# Side-chain swaps in a minibinder against ribosomal protein bL17

The site on bL17, a protein of the bacterial large ribosomal subunit, posed a mixed chemical problem. Its helices and loops set aromatic and aliphatic side chains among several lysines, an arginine and a glutamate. A binder had to cover the nonpolar surface while leaving the charged groups either water or a suitable partner.

Target sequence: MRHRVKMRKLKRPTPHRLALLRQLACDLILSGKIETTTAKAKELRRFVEKLITKAKEFDPNNTKSPQSINSARYIFSFLQNKKAVKKLLEEITPKFKDRPGGYIRIIKLYQRAGDSAQKSIITFVN

Starting minibinder, 89 residues: EELEELKEILKDFKEAEIEFDDDDDTIIIALSYGGKMLVFLHLNKKTQQILIASAPGGASIPFEKENYEKIKEIIREQFDKIKKELENQ

Folding the sequences together gives this model.
Amino acid sequence: MRHRVKMRKLKRPTPHRLALLRQLACDLILSGKIETTTAKAKELRRFVEKLITKAKEFDPNNTKSPQSINSARYIFSFLQNKKAVKKLLEEITPKFKDRPGGYIRIIKLYQRAGDSAQKSIITFVN
Amino acid sequence: EELEELKEILKDFKEAEIEFDDDDDTIIIALSYGGKMLVFLHLNKKTQQILIASAPGGASIPFEKENYEKIKEIIREQFDKIKKELENQ
């Protein structure tokens, strides 16, 4: 059982873990907040903040720039979801234009059962 | 209208699952195969530039009639390359 916790700390996600992160990222982007385990929320935060940082390089009024092209390729390849890509580029990222980082907030939920996985809400900073 | 021109360009991609999202400022298109999104298109209606993005490559080109065949060729090349890779799995 304890070995599963060590696997969640890998720097490079396995294909199965990447698919999980993709699904969680799309859910977060489309709904604005999700509930998941605290461990998944912390891992998801790293990937979504990277996506937002990359998305800030996308200039919809200058898509000829290498930065815009590279941004679109990165975000599209990761999310694999047209609606999530659109929402990230058009609604979420513009809100963070002037913020250098810290786009994601994790709020720990009260845990009633001591041996249950800790739950958190992950959402975008206002 | 840009959406109708894009539909005409893409009409020959019969094996693709194609999703359009047309709003005041942009058209976003996804071409998928076997449940995977292979090519992403972004047309800015103000600048009339179309961005064509896929895992192996990307291009941005003026969206005008003289470029419609080139646009189709770029999309076809990217789509077929990724489709072939998926079929080899």

All structures and binding effects described here came from computation, and none from measurement. A script chose the swaps, and each variant was built on and compared with the working design, meaning the best one so far. Swapped residues always belong to the binder.

Variant 1. Phe40 to Met replaced a ring on strand 3 that lay against target Phe76 and Val85. Predicted binding was weaker, and Phe40 stayed. The variant could not be placed reliably on the target. A flexible thioether probably covered this nonpolar patch less well than a broad, rigid ring.

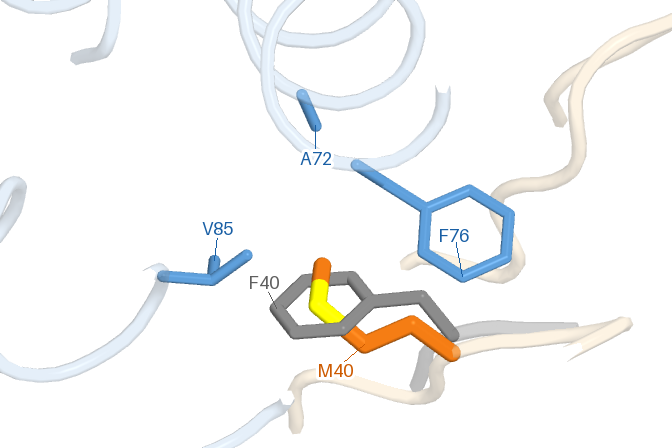
Phe40 to Met near target Ala72, Phe76 and Val85, with the old side chain gray, the new one orange and target residues blue. These views use one predicted model apiece and draw its polar contacts as dashes; the text follows the consensus of the predictions, so the two can differ.

Variant 2. On strand 2, Ile28 to Lys changed a residue that rested against target Lys82 and Lys86. The swap was expected to hurt badly and was dropped. No dependable model of the complex emerged, but a positive charge between two lysines would plausibly repel them, whereas isoleucine could sit along their hydrocarbon stems.

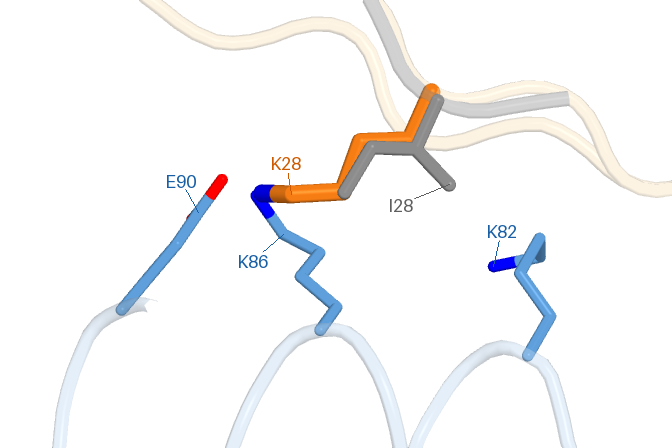
Ile28 to Lys, overlaid on the earlier pose, with target Lys82, Lys86 and Glu90.

Variant 3. Phe40 to Leu put a branched aliphatic group where the ring met target Phe76 and Val85. This variant was far inferior by the score and was discarded. Its placement was uncertain. Taken with the methionine result, it suggested that the patch needed the size or flat face of phenylalanine as well as its hydrophobicity.

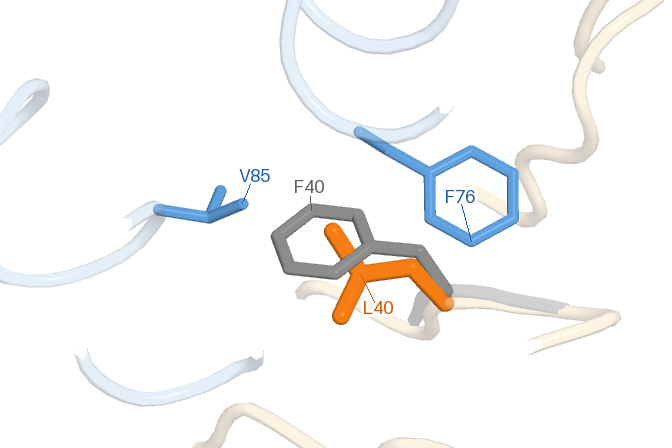
Phe40 to Leu, overlaid on the earlier pose, with target Phe76 and Val85.

Variant 4. Gly58 to Ala added a methyl group on strand 5, where the glycine only grazed target Ile69 and Arg73. Predicted binding weakened, so glycine was kept. The new contacts could not be established. There may have been little room for a methyl, or the backbone may have needed glycine's freedom.

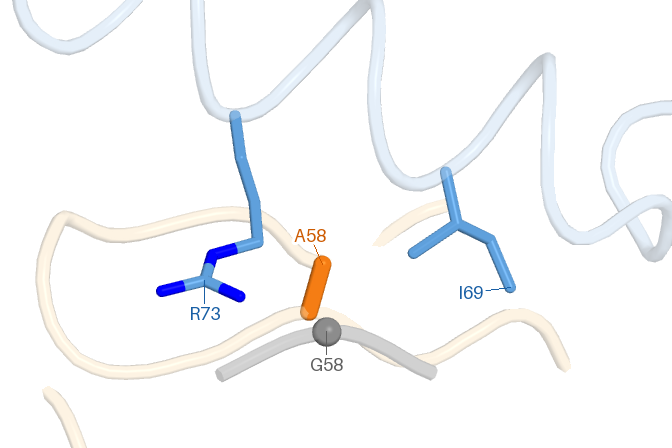
Gly58 to Ala beside target Ile69 and Arg73.

Variant 5. Asp21 to Tyr replaced a strand 1 carboxylate that formed salt bridges with target Lys82 and Lys86. Predicted binding was much weaker, and the swap was rejected. No trustworthy bound arrangement was found. A bulky ring probably fitted poorly where a short polar group had met the lysines, so the lost charge was not necessarily the cause.

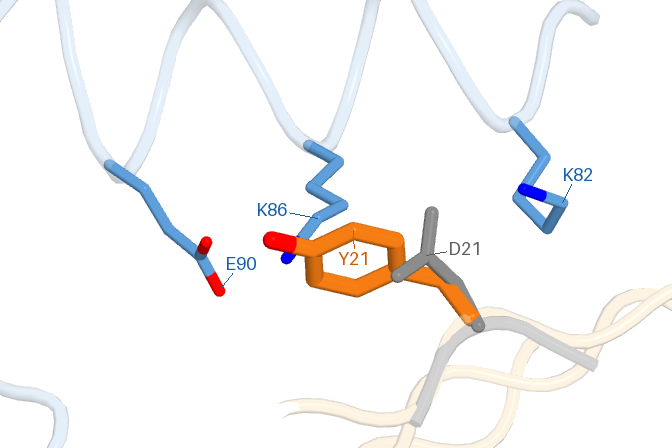
Asp21 to Tyr, overlaid on the earlier pose, with target Lys82, Lys86 and Glu90.

Variant 6. Also on strand 1, Glu19 to Gln neutralized a side chain lying against target Lys82. By the score the result was far inferior, and Glu19 remained. The modelled complex was too uncertain to interpret. Because glutamine has nearly the shape of glutamate, lost attraction to the lysine was the likeliest explanation.

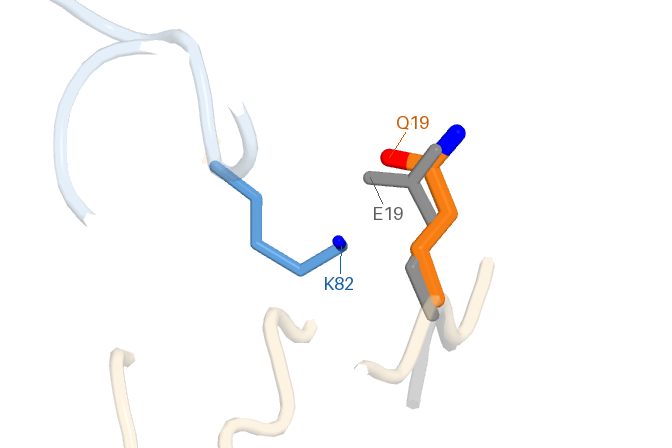
Glu19 to Gln, overlaid on the earlier pose, with target Lys82.

Variant 7. Ser54 to Asp introduced an acid on strand 4, at a residue whose backbone hydrogen-bonded to target Arg73. The change was expected to hurt greatly and was not kept. It yielded no reliable contacts. Despite the nearby arginine, a larger, charged side chain may have disturbed the close approach of the backbone.

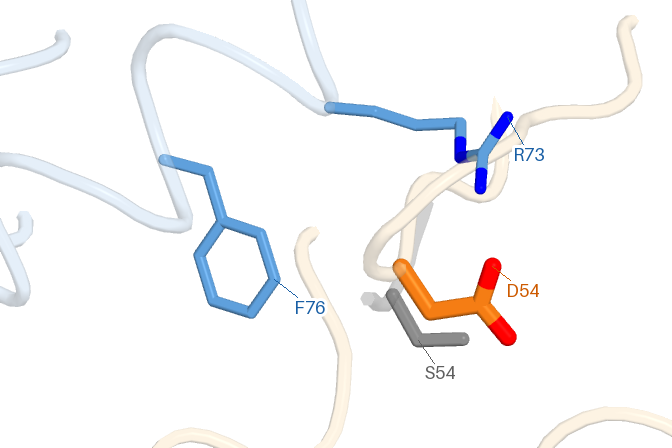
Ser54 to Asp, overlaid on the earlier pose, with target Arg73 and Phe76.

Variant 8. His42 to Tyr on strand 3 came with Gly57 to Arg on strand 5. The histidine had leaned on target Phe58, and the glycine had just brushed target Arg73. Predicted binding was much stronger, and this became the working design. Tyr42 lay against both Phe58 and Pro60 of the target, while Arg57 still made only glancing contact with Arg73. Elsewhere, binder Ala53 reached target Phe76, the backbone of binder Pro56 hydrogen-bonded to target Arg73, and binder Ser60 settled against target Thr63, although binder Met37 lost contact with target Lys82. The larger ring plausibly covered the target loop better, but neither swap was tried alone, so the credit could not be divided.

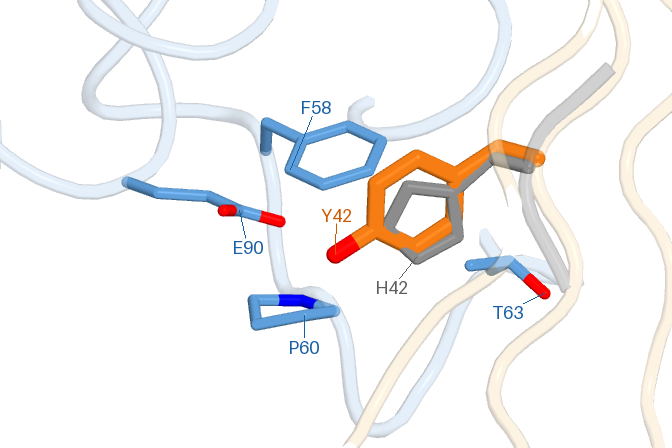
His42 to Tyr among target Phe58, Pro60, Thr63 and Glu90.

Variant 9. Tyr42 to Asp was paired with Lys46 to Ile. The tyrosine had covered target Phe58 and Pro60, while the lysine, in a loop, scarcely reached target Asn61. The pair was far inferior by the score, and both swaps were dropped. The binding geometry was unresolved. Trading a ring for a small acid beside nonpolar residues seemed the likelier cause, though Ile46 could have contributed.

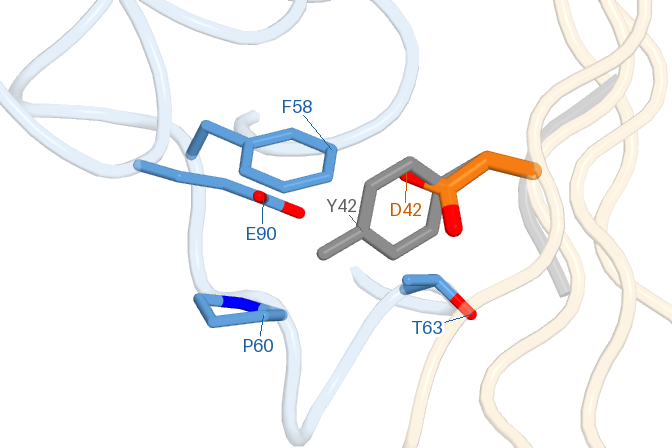
Tyr42 to Asp, overlaid on the earlier pose, with target Phe58, Pro60, Thr63 and Glu90.

Variant 10. Met37 to Glu altered a strand 3 residue that touched target Phe76 and Gln80 and hydrogen-bonded to the latter through its own backbone. The swap was expected to help and was carried forward. Glu37 still touched both residues, also met target Asn81 and Lys82, and now hydrogen-bonded to the Lys82 backbone. Binder Phe40, Tyr42 and Leu51 gained contact with target Lys82, Thr63 and Ala72, respectively. Meanwhile, binder Asp21 lost its salt bridge to target Lys82, and binder Thr26 its hydrogen bond to target Glu90. The benefit probably came from a side chain long enough to retain packing while offering an oxygen to the target backbone.

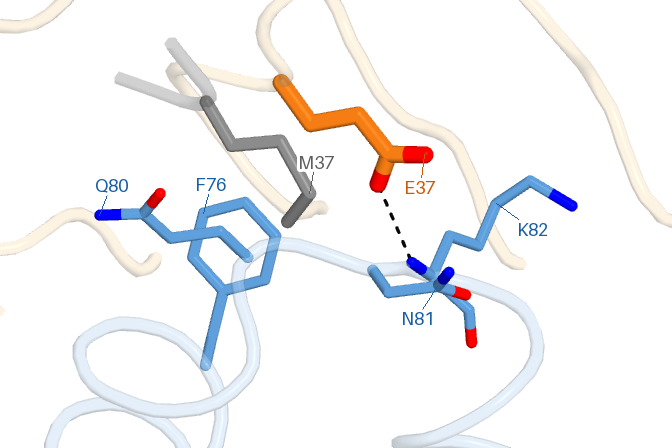
Met37 to Glu with target Phe76, Gln80, Asn81 and Lys82.

Variant 11. Asp21 to Asn and Tyr42 to Arg were made together. The aspartate had rested on target Lys86, and the tyrosine on target Phe58 and Thr63. Much weaker predicted binding left the working design unchanged. No credible docking was obtained. Arginine may have been a poor substitute for a ring on this already positive surface, but the variant did not separate the two swaps.

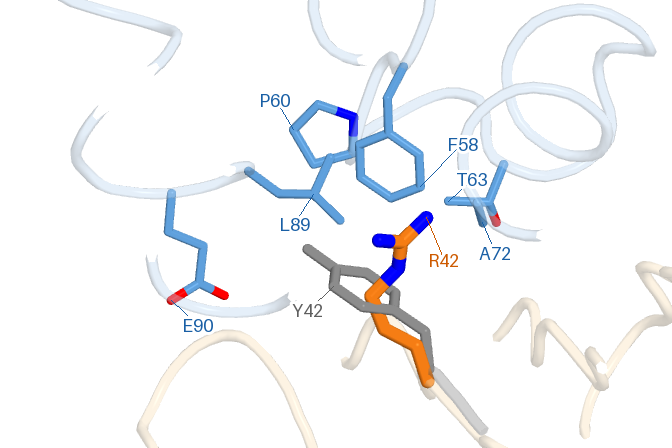
Tyr42 to Arg, overlaid on the earlier pose, with target residues including Phe58, Thr63 and Glu90.

Variant 12. Asp22 to Glu lengthened a strand 1 acid that had no consistent contact with the target. The variant was superior by the score and became the working design. Glu22 had no lasting partner either, but its neighbor Asp21 gained salt bridges to target Lys82 and Lys83, while binder Thr47 lost contact with target Asn61. Direct contacts did not explain the gain. Glutamate generally suits strands better than aspartate and may have helped to position its neighbor.

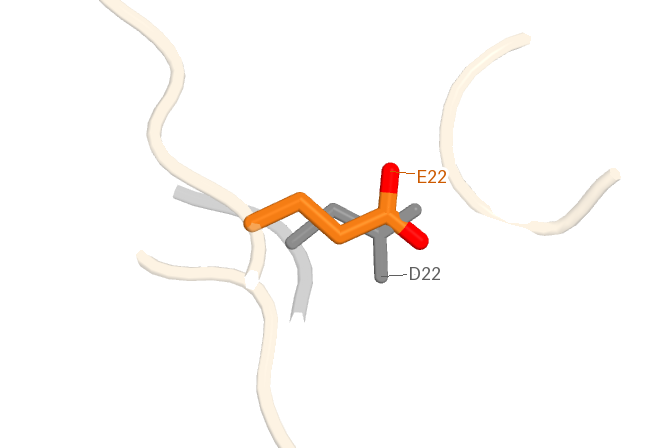
Asp22 to Glu, with no target residue close enough to be drawn.

Variant 13. Leu51 to Met on strand 4 was combined with Ala55 to Leu in the following loop. Leu51 had nestled against target Thr63, Ile69 and Ala72, and the Ala55 backbone had hydrogen-bonded to target Arg73. Together the swaps were expected to hurt severely, and neither was retained. The interface could not be modelled with confidence. Looser packing by methionine, crowding near the arginine, or both could have been responsible.

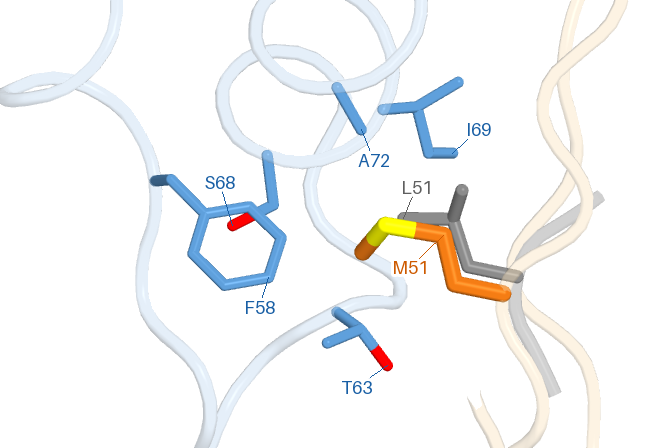
Leu51 to Met, overlaid on the earlier pose, with target residues including Thr63, Ile69 and Ala72.

Variant 14. Ser54 to Glu changed a residue that by then only skimmed target Arg73 and Phe76. Predicted binding was far weaker, so serine stayed. There was no reliable complex to inspect. Both acids had now fared badly here, suggesting that the position lacked room or could not keep a carboxylate hydrated beside the target's ring.

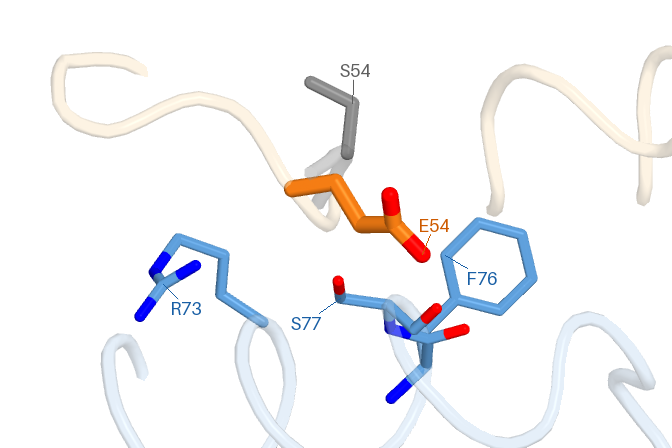
Ser54 to Glu, overlaid on the earlier pose, with target Arg73, Phe76 and Ser77.

Variant 15. Tyr42 to Lys replaced a side chain that contacted target Phe58, Thr63 and Glu90 and hydrogen-bonded to that glutamate. The variant proved far inferior by the score and was set aside. Its contacts remained unknown. Lysine could in principle have paired with Glu90, so this single swap suggested that the ring's packing mattered more than an opposite charge.

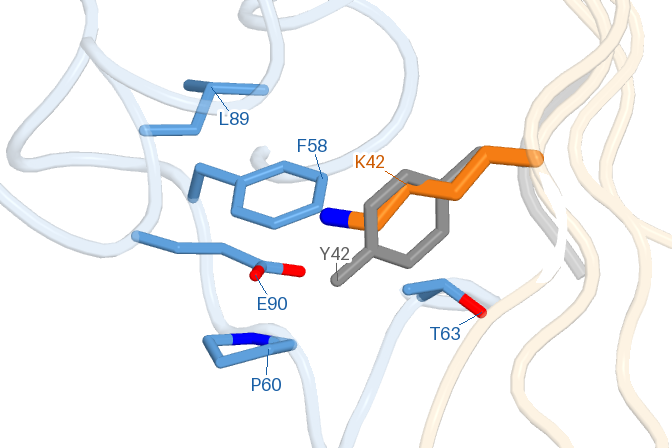
Tyr42 to Lys, overlaid on the earlier pose, with target residues including Phe58, Thr63 and Glu90.

Variant 16. Asp21 to Asn and Glu37 to Gln turned two acids into amides. Asp21 had formed salt bridges with target Lys82 and Lys83. Glu37 had touched target Phe76, Gln80 and Asn81 and hydrogen-bonded to the Lys82 backbone. Predicted binding was about the same, and the working design kept its acids. Asn21 hydrogen-bonded to target Lys82, and Gln37 reproduced the glutamate's contacts. Unless the swaps offset each other, shape and hydrogen bonding seemed to matter more than charge at these positions. That also pointed toward Arg42 as the main liability in variant 11.

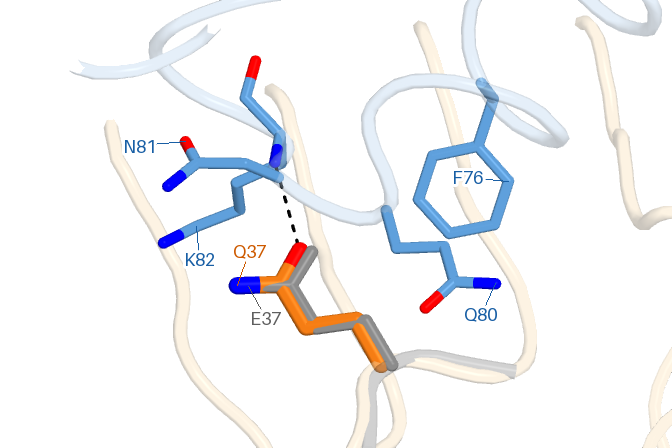
Glu37 to Gln with target Phe76, Gln80, Asn81 and Lys82.

Variant 17. Asn44 to Tyr on strand 3 accompanied Arg57 to Gln. The asparagine had hydrogen-bonded to the backbone of target Pro60, and the arginine had only grazed target Arg73. Predicted binding came out much weaker, and both swaps were discarded. The binder's position on the target was uncertain. A bulky ring may have broken the hydrogen bond, although a role for Arg57 could not be excluded.

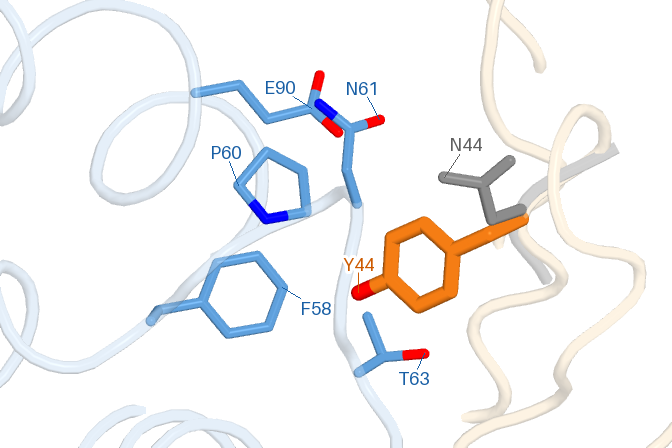
Asn44 to Tyr, overlaid on the earlier pose, with target residues including Phe58, Pro60 and Asn61.

The best design overall was variant 12, which carried Asp22 to Glu, Met37 to Glu, His42 to Tyr and Gly57 to Arg. Its predicted binding was much stronger than that of the start, and its interface was modelled with confidence.

Final sequence: EELEELKEILKDFKEAEIEFDEDDDTIIIALSYGGKELVFLYLNKKTQQILIASAPRGASIPFEKENYEKIKEIIREQFDKIKKELENQ

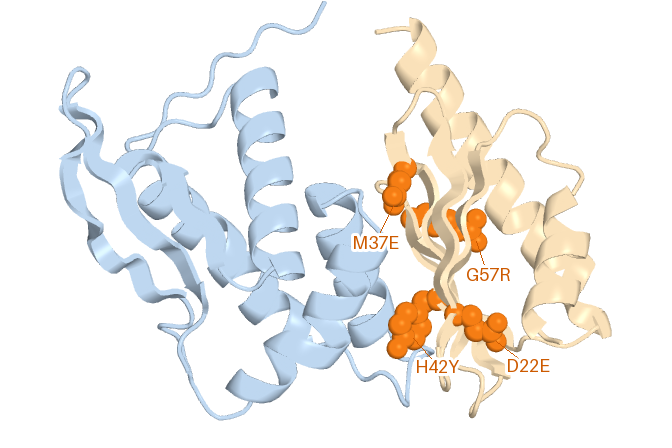
The whole final complex, with the target pale blue, the binder pale orange and side chains that differ from the start as orange spheres.

The predictions favored a binder with aromatic packing flanked by polar contacts. On strand 3, Phe40 covered target Phe76 and Val85, and Tyr42 lay against target Phe58 while hydrogen-bonding to target Glu90. Binder Ile28 supplied a nonpolar surface for target Lys82 and Lys86, and binder Leu51 did so for target Ile69 and Ala72. Facing the target's lysines, the preferred binder had an acid at position 19 and a short acid or amide at 21, with glutamate at 22 apparently helping indirectly. Binder position 37 suited glutamate or glutamine, either of which reached the target backbone. The case for binder Asn44, Leu51, Ala55 and Arg57 was less certain, because each was changed only alongside another residue. In the binder, the predictions argued against nonaromatic residues at 40 or 42, a positive charge at 28, a bulky ring at 21, acids at 54 and even an added methyl on Gly58.